# Editing a minibinder against a HEPN domain-containing protein

The target is a HEPN domain-containing protein from Euryarchaeota.

Target sequence: MSIILPEKVLKEMEKVSRREDALPEEIVGRAVIEFLKLNDPEMKAEIHENLCDKYLKDVEELMKKGNYVQASEKAWGAASQMLKAEAARRGVELRSHPALHRFVITIARERGAEEIRKLCPYASMLHQNFYETWLPKEMVAENIKDVKDFIKRLREGR

Starting binder: EREYTFVTEFPVPSDDVEDDADILAYFADQLGRFRGFIGPNSTITFHFSIRRDPDGNRRLRIEATVTNPDGDPDELRRRFARIARRFWRLYIQ

Backbone model:
Amino acid sequence: MSIILPEKVLKEMEKVSRREDALPEEIVGRAVIEFLKLNDPEMKAEIHENLCDKYLKDVEELMKKGNYVQASEKAWGAASQMLKAEAARRGVELRSHPALHRFVITIARERGAEEIRKLCPYASMLHQNFYETWLPKEMVAENIKDVKDFIKRLREGR
Amino acid sequence: EREYTFVTEFPVPSDDVEDDADILAYFADQLGRFRGFIGPNSTITFHFSIRRDPDGNRRLRIEATVTNPDGDPDELRRRFARIARRFWRLYIQ
């Protein structure tokens, strides 16, 4: 199926795509779900999971290029998107870092998986490294491994 | 062995409904494991507490004790203050 959109609409989508670092398919998917009034938590969660996977790929490319600061922020982004995916399945929107943290505590308690709570701060450290650039590349790499473990545990414990 | 203690405080908004334990758990989890600004032979320990002024308003106290730090203690104090403020801003966003 092919869809033709007015040039002005395509330009507005490009602005949103650049501003939010989001793929056009992610923008279209969310807009279509909202327009069709598909209040499907799993569809919303899938958007967040796709962003998580995209950001993890970006992390690998940025690390290869030696861009540890941008890799730090993308790794944080991946972790936060996976949390938002899990929250979306429950009809919950996470709109702040304290909300993300409270949700991590809830998940860790429900699953008896305290390691999920212990891994969360490594993602927060990467988030702050984007602003302060204080972590050596070796610590960035170590924290990224912890973020991948965090994401894996969130997926597998579902 | 040299030991330095750095302290900063933040006023908790009066409309913040979080109880003391939840605030302290947030900072203990997010900041208490942070080691990214001290040298390889240095250690850092955080202590978090909440005090009340006479009007009943809460203040979050963040204390960091660093042993055998590399470099200038005044620079470490400034970095501690920036790090603490970054996590504070995450908390109140």

Every structure and binding outcome here is a computed prediction, with no laboratory measurement behind it.

1. What does Gln30Leu/Arg86Phe do to the starting binder, whose Gln30 hydrogen-bonds to target Ser124 from helix 1 and whose Arg86 hydrogen-bonds to target Gln128 from helix 2? Predicted binding is weaker, so the starting design remains the current lead. The mutant cannot be placed reliably on the target. Neither new side chain can form those hydrogen bonds, but the cost cannot be assigned to either edit alone.

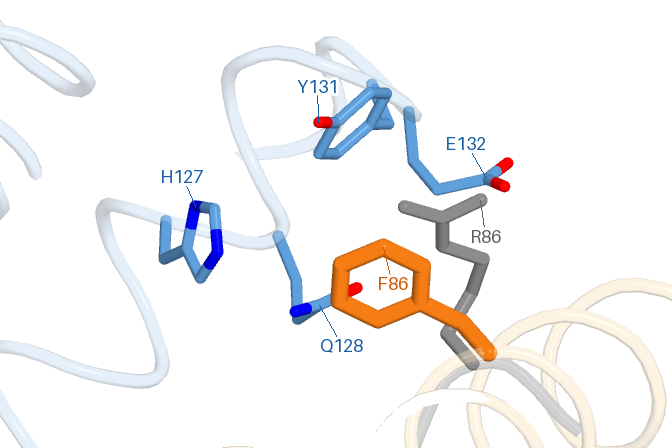
Arg86Phe is overlaid on the earlier pose, with the old side chain gray, the new one orange, and target His127, Gln128, Tyr131 and Glu132 blue. Each close-up shows one of several predicted models, with close polar atoms joined by dashes; a bond that most other predictions lack is treated as absent in the text.

2. How does Asp22Phe/Ala25Asp fare in helix 1, where Asp22 has no lasting contact and Ala25 only grazes target His101 and Arg117? Predicted affinity is higher, and this mutant becomes the current lead. Phe22 lies against target Pro98, His101 and Arg102, while Asp25 hydrogen-bonds to target His101 and forms a salt bridge with Arg117. Two nearly idle positions now supply nonpolar surface and a complementary charge, and either or both may explain the gain.

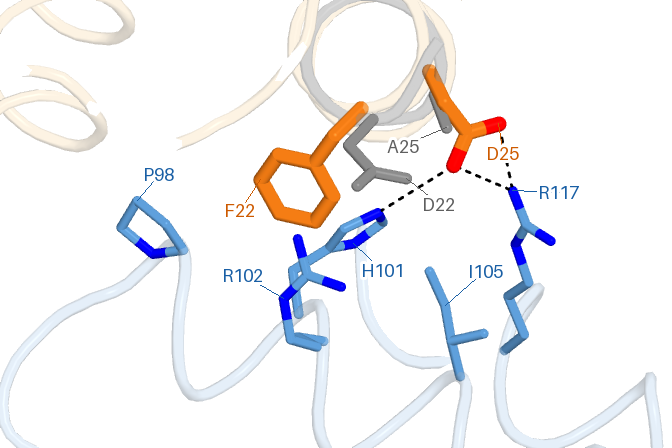
Asp22Phe/Ala25Asp is shown with target Pro98, His101, Arg102, Ile105 and Arg117.

3. What follows from Glu18Trp/Tyr26Ser, when the binder's loop residue Glu18 pairs with target Arg102, and its Tyr26 hydrogen-bonds to target His97 while covering Pro98 and His101? The pair is expected to hurt badly and is dropped. No dependable bound arrangement emerges. Removing a salt bridge and a broad aromatic contact together probably leaves this end of the interface with too little support.

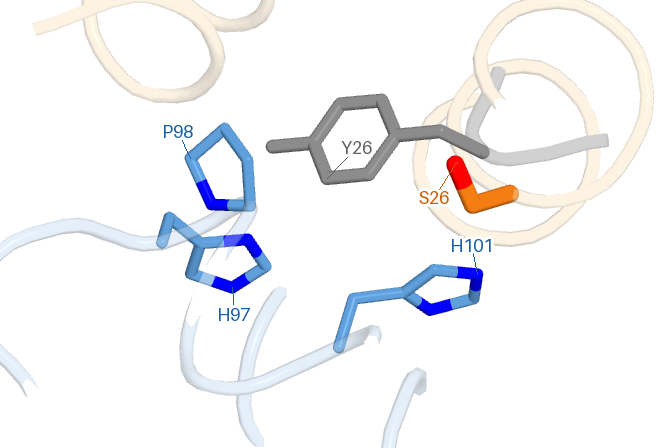
Tyr26Ser is overlaid on the earlier pose beside target His97, Pro98 and His101.

4. What about Arg33Tyr/Phe87Leu, where Arg33 brushes target Lys118 and Met125 and Phe87 rests on target Gln128? Predicted binding is weaker than for the current lead. Tyr33 reaches target Ser124 and Gln128 and hydrogen-bonds to His127, but Leu87 finds no steady partner, and binder Phe22 and Asp25 lose contact with target His101. The new ring's contacts apparently do not repay the losses elsewhere.

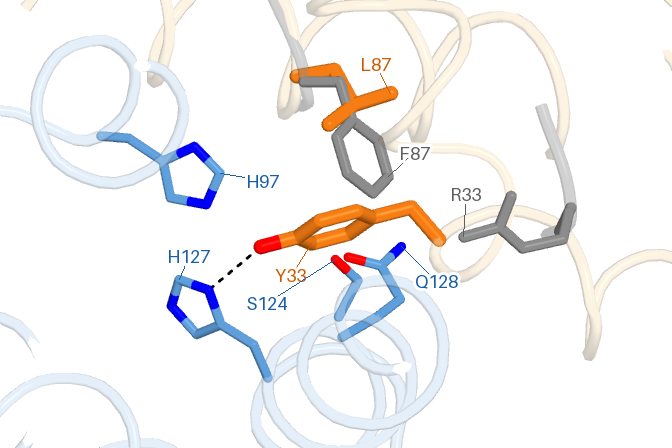
Arg33Tyr/Phe87Leu appears with target His97, Ser124, His127 and Gln128, the old binder superimposed on the new pose.

5. How does Arg33Pro/Arg86Phe compare, given that Arg33 only skims the target and Arg86 lies along target Gln128, Tyr131 and Glu132? Predicted binding is much stronger, making this the current lead. Pro33 nestles against target Pro121, Tyr122 and Met125, and Phe86 meets target His127, Gln128 and Tyr131. These ring-rich patches plausibly suit nonpolar side chains better than flexible, charged ones. Arg86Phe also appears in mutant 1, which casts suspicion on Gln30Leu there, though the backgrounds differ.

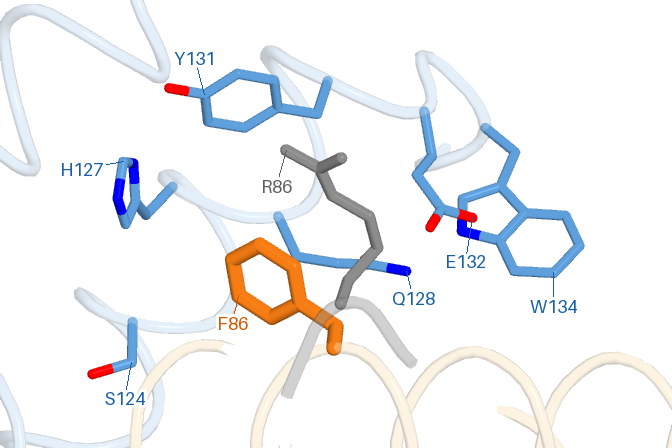
Arg86Phe is shown among target Ser124, His127, Gln128, Tyr131, Glu132 and Trp134.

6. What is the effect of Phe37Leu/Leu90His, with Phe37 of helix 1 touching target Met125, Leu135 and Met139, and Leu90 of helix 2 touching target His97 and His127? Predicted affinity is lower, and neither edit is kept. Leu37 retains its neighbours and adds target Trp134, while His90 adds a hydrogen bond to target His127. These contacts do not explain the decline, although partly burying a polar histidine may carry a cost.

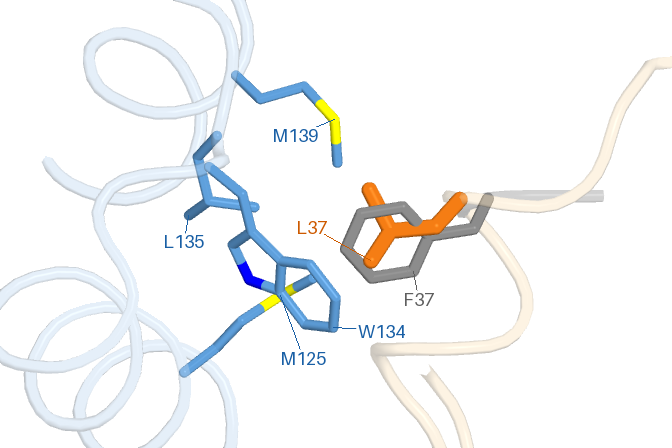
Phe37Leu is drawn with target Met125, Trp134, Leu135 and Met139.

7. What happens with Tyr26His/Phe86Leu, which replaces one ring on target His97, Pro98 and His101 and another on target His127, Gln128 and Tyr131? Predicted binding is far weaker, so the current lead stands. The mutant's position on the target is too uncertain to read contacts from. Both replacements are smaller, which suggests that at least one site depends on a large aromatic face.

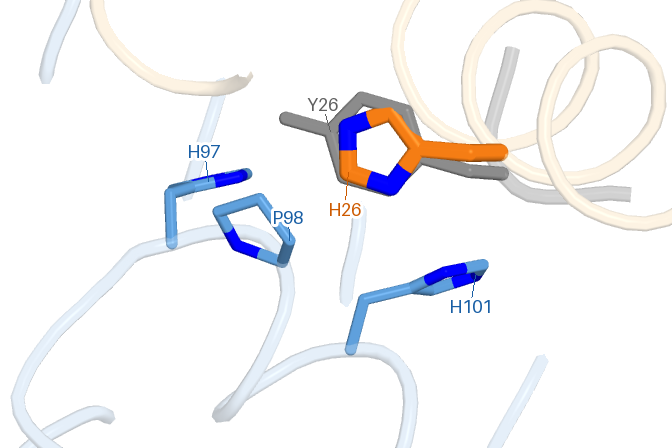
Tyr26His appears beside target His97, Pro98 and His101.

8. Where does Phe37Val/Ile83Ala leave the design, when both old residues touch target Met125 and Phe37 also reaches target Leu135 and Met139? The edits are expected to help, and both join the current lead. Val37 sits against target Trp134 and Met139, Ala83 just grazes target Gln128, and binder Gln30 regains a hydrogen bond to target Ser124. Less bulk may let the helices settle more comfortably, though the contacts alone do not establish this.

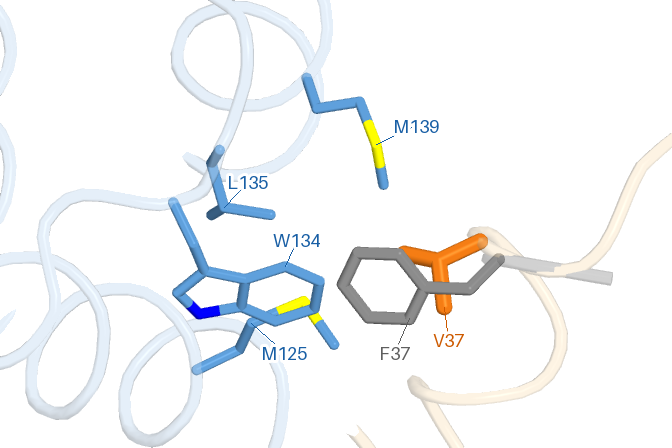
Phe37Val is drawn with target Met125, Trp134, Leu135 and Met139.

9. How does Gln30Arg/Leu90Ala perform, given that both old residues touch target His97 and Gln30 hydrogen-bonds to target His101 and Ser124? Predicted affinity is lower than the current lead's. Arg30 keeps only the Ser124 bond, Ala90 still touches target His97, and binder Tyr26 and Asp29 lose their hydrogen bonds to the target's histidines. The long arginine may disturb this polar network, while alanine offers less surface than leucine.

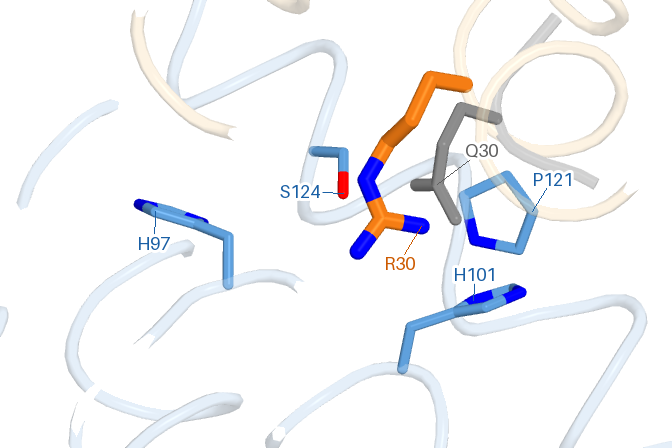
Gln30Arg is shown with target His97, His101, Pro121 and Ser124.

10. What comes of Phe22Ile/Arg79Trp, where Phe22 covers target Pro98, Arg102 and Ile105, and Arg79 in helix 2 leans on target Trp134? This mutant has weaker predicted binding and is set aside. Trp79 contacts target Met125 as well as Trp134, but Ile22 scarcely reaches target Arg102, and binder Glu18 and Asp25 lose their salt bridges. A branched side chain probably cannot span the patch that the flat ring covers.

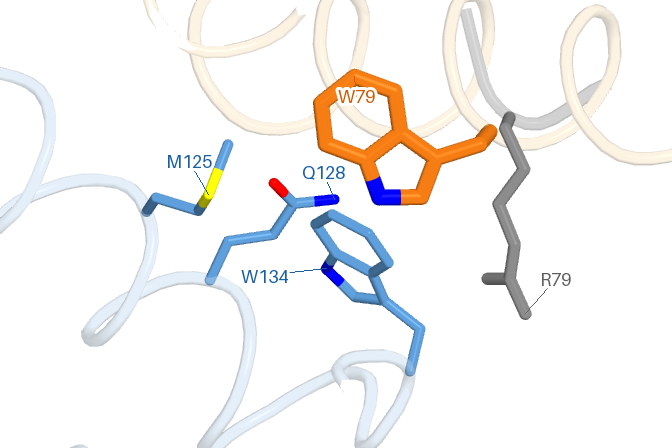
Arg79Trp appears next to target Met125, Gln128 and Trp134.

11. What does Asp25Thr/Tyr26Phe change, with Asp25 paired to target Arg117 and Tyr26 hydrogen-bonded to target His97? The edits are expected to hurt and are not carried forward. Phe26 keeps the ring contacts with target His97, Pro98 and His101 but lacks the hydrogen bond, and neutral Thr25 makes only glancing contacts. The charge, the hydroxyl or both seem to contribute beyond simple packing.

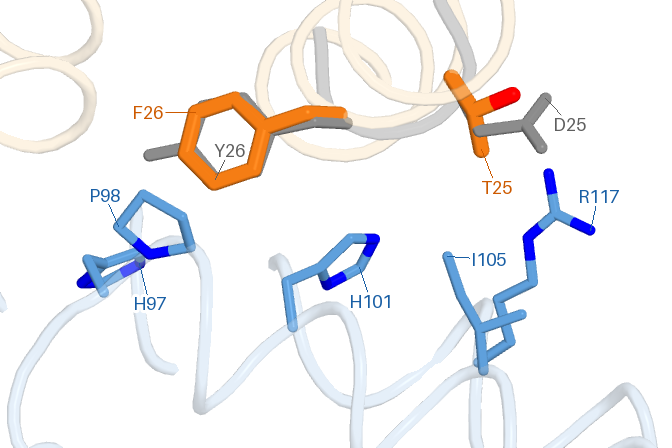
Asp25Thr/Tyr26Phe is shown with target His97, Pro98, His101, Ile105 and Arg117.

12. How does helix 2 take Arg79Met/Leu90Glu, when Arg79 rests on target Trp134 and Leu90 on target His97? Predicted affinity is lower, leaving the current lead in place. Met79 preserves the tryptophan contact and Glu90 hydrogen-bonds to target His97 and His127, but binder Tyr26, Gln30 and Phe87 each lose an interaction with His97. The glutamate may compete for that histidine while paying a price to shed water.

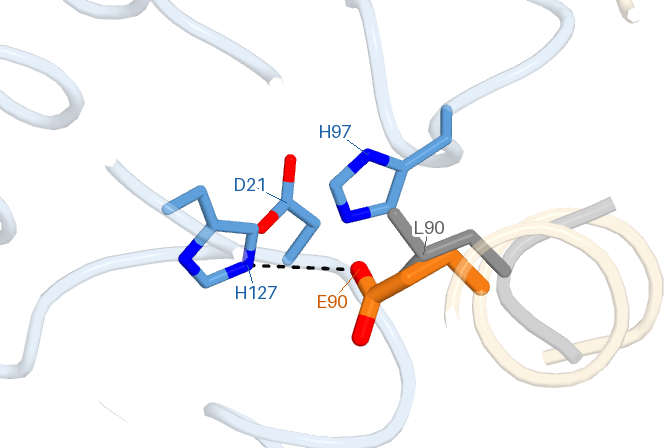
Leu90Glu is drawn with target Asp21, His97 and His127.

13. What about Phe34Leu/Arg82Glu, where Phe34 lightly touches target Met125 and Arg82 forms a salt bridge with target Glu132? Predicted binding is weaker, and the pair is discarded. Leu34 picks up target Trp134, while Glu82 puts a negative charge close to target Glu132. Turning attraction into repulsion is the likeliest cause, though that edit is not tested alone.

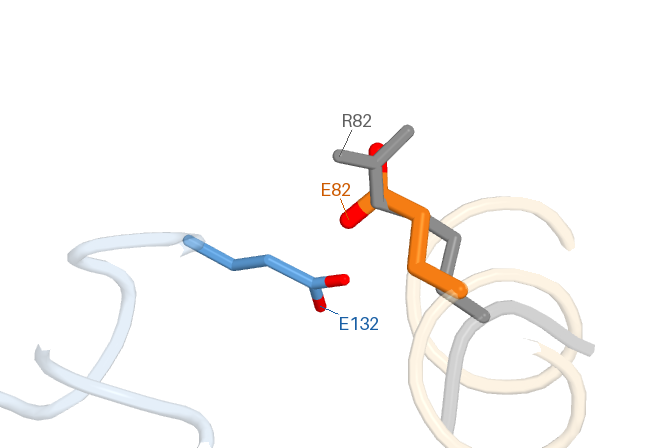
Arg82Glu appears beside target Glu132.

14. How does Pro33Asn/Phe86Tyr fare, with Pro33 set against target Pro121, Tyr122 and Met125, and Phe86 against target His127, Gln128 and Tyr131? Predicted affinity is much lower than the current lead's. Asn33 adds a hydrogen bond to the backbone of target Pro121, and Tyr86 adds one to target His127 but leaves Tyr131. Binder Asp29, Val37 and Phe87 also lose packing. The new polar groups may gain their bonds at the expense of a close nonpolar fit.

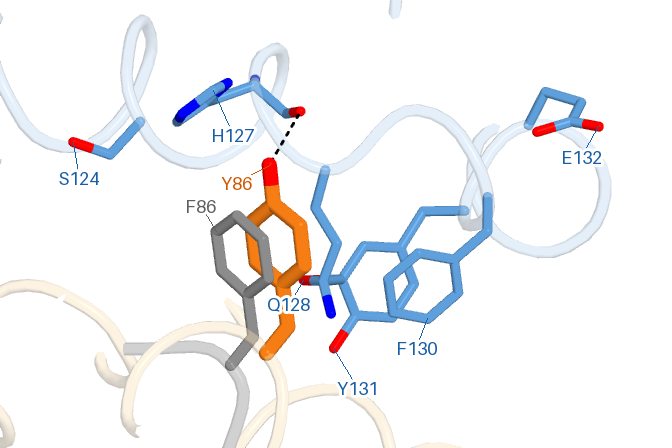
Phe86Tyr is shown among target Ser124, His127, Gln128, Phe130, Tyr131 and Glu132.

15. What results from Phe22Tyr/Phe87Ile, given that Phe22 lies on target Pro98, Arg102 and Ile105, and Phe87 now on target His97 and Ser124? The combination is expected to hurt greatly and is not kept. Tyr22 hydrogen-bonds to target His101 and the Pro98 backbone but gives up Ile105, while Ile87 has no lasting contact. Leucine at 87 also disengages in mutant 4, suggesting that this position needs the ring's reach.

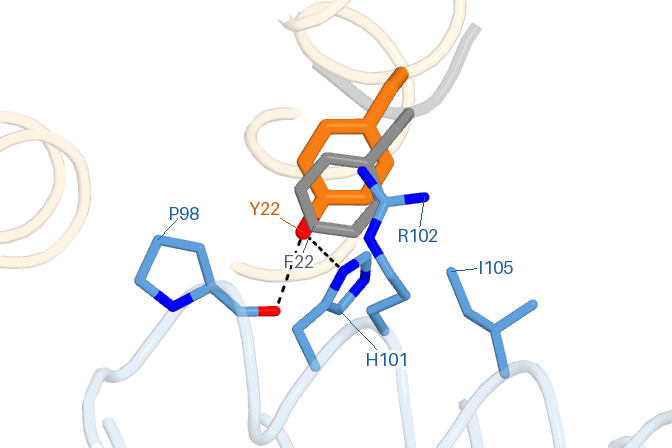
Phe22Tyr is drawn with target Pro98, His101, Arg102 and Ile105.

16. What does Phe22Trp/Tyr26Val do, where Phe22 spans target Pro98, Arg102 and Ile105, and Tyr26 spans target His97, Pro98 and His101? Predicted binding is weaker, so the current lead is unchanged. Trp22 misses target Ile105, and Val26 touches only target His101, with no hydrogen bond to His97. A larger ring at one position apparently cannot make up for a missing ring one turn away.

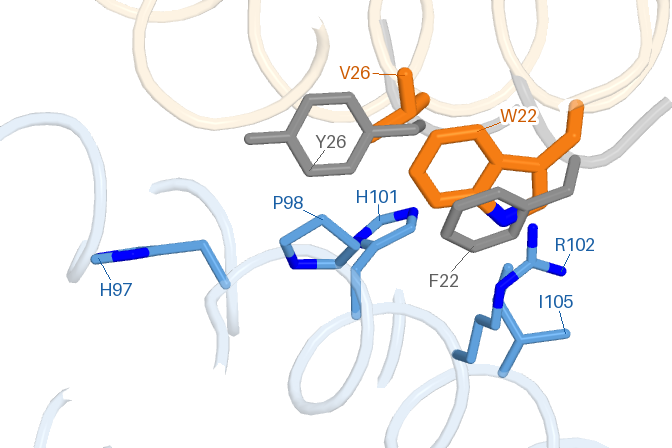
Phe22Trp/Tyr26Val appears with target His97, Pro98, His101, Arg102 and Ile105.

The best design overall is mutant 8, which carries Asp22Phe/Ala25Asp/Arg33Pro/Phe37Val/Ile83Ala/Arg86Phe. Its predicted binding is much stronger than the starting binder's, and its interface is modelled with confidence.

Final binder: EREYTFVTEFPVPSDDVEDDAFILDYFADQLGPFRGVIGPNSTITFHFSIRRDPDGNRRLRIEATVTNPDGDPDELRRRFARAARFFWRLYIQ

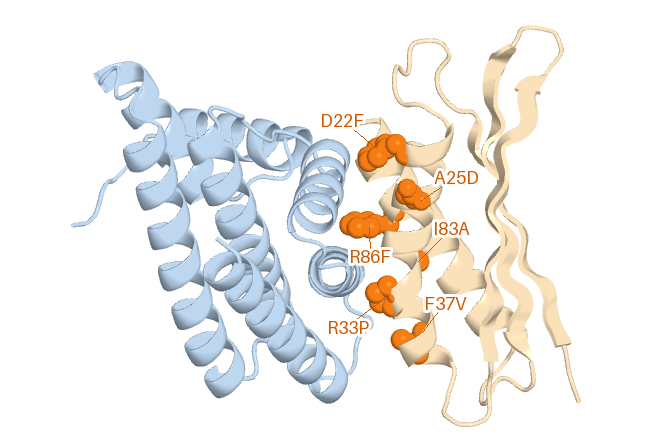
The final complex shows the target in pale blue and the binder in pale orange, with side chains that differ from the start as orange spheres.

Because the edits come in pairs, preferences at single positions are inferences. The predictions favor aromatic residues on both binder helices: Phe22 on target Pro98, Arg102 and Ile105, Tyr26 on target His97, Pro98 and His101, Phe86 on target His127, Gln128 and Tyr131, and Phe87 on target His97 and Ser124. They also favor compact nonpolar side chains at binder positions 33, 37 and 83, and leucine at 90.

Among polar contacts, the predictions favor keeping binder Tyr26, Asp29 and Gln30 hydrogen-bonded to the target patch formed by His97, His101 and Ser124. Charges are best matched, with Glu18 facing target Arg102, Asp25 and Asp29 facing target Arg117, and Arg82 facing target Glu132. The changes to avoid are shrinking the four key rings, placing an acid beside target Glu132, and adding polar groups at binder positions 22, 33, 86 or 90, where mutants gain hydrogen bonds yet have lower predicted affinity.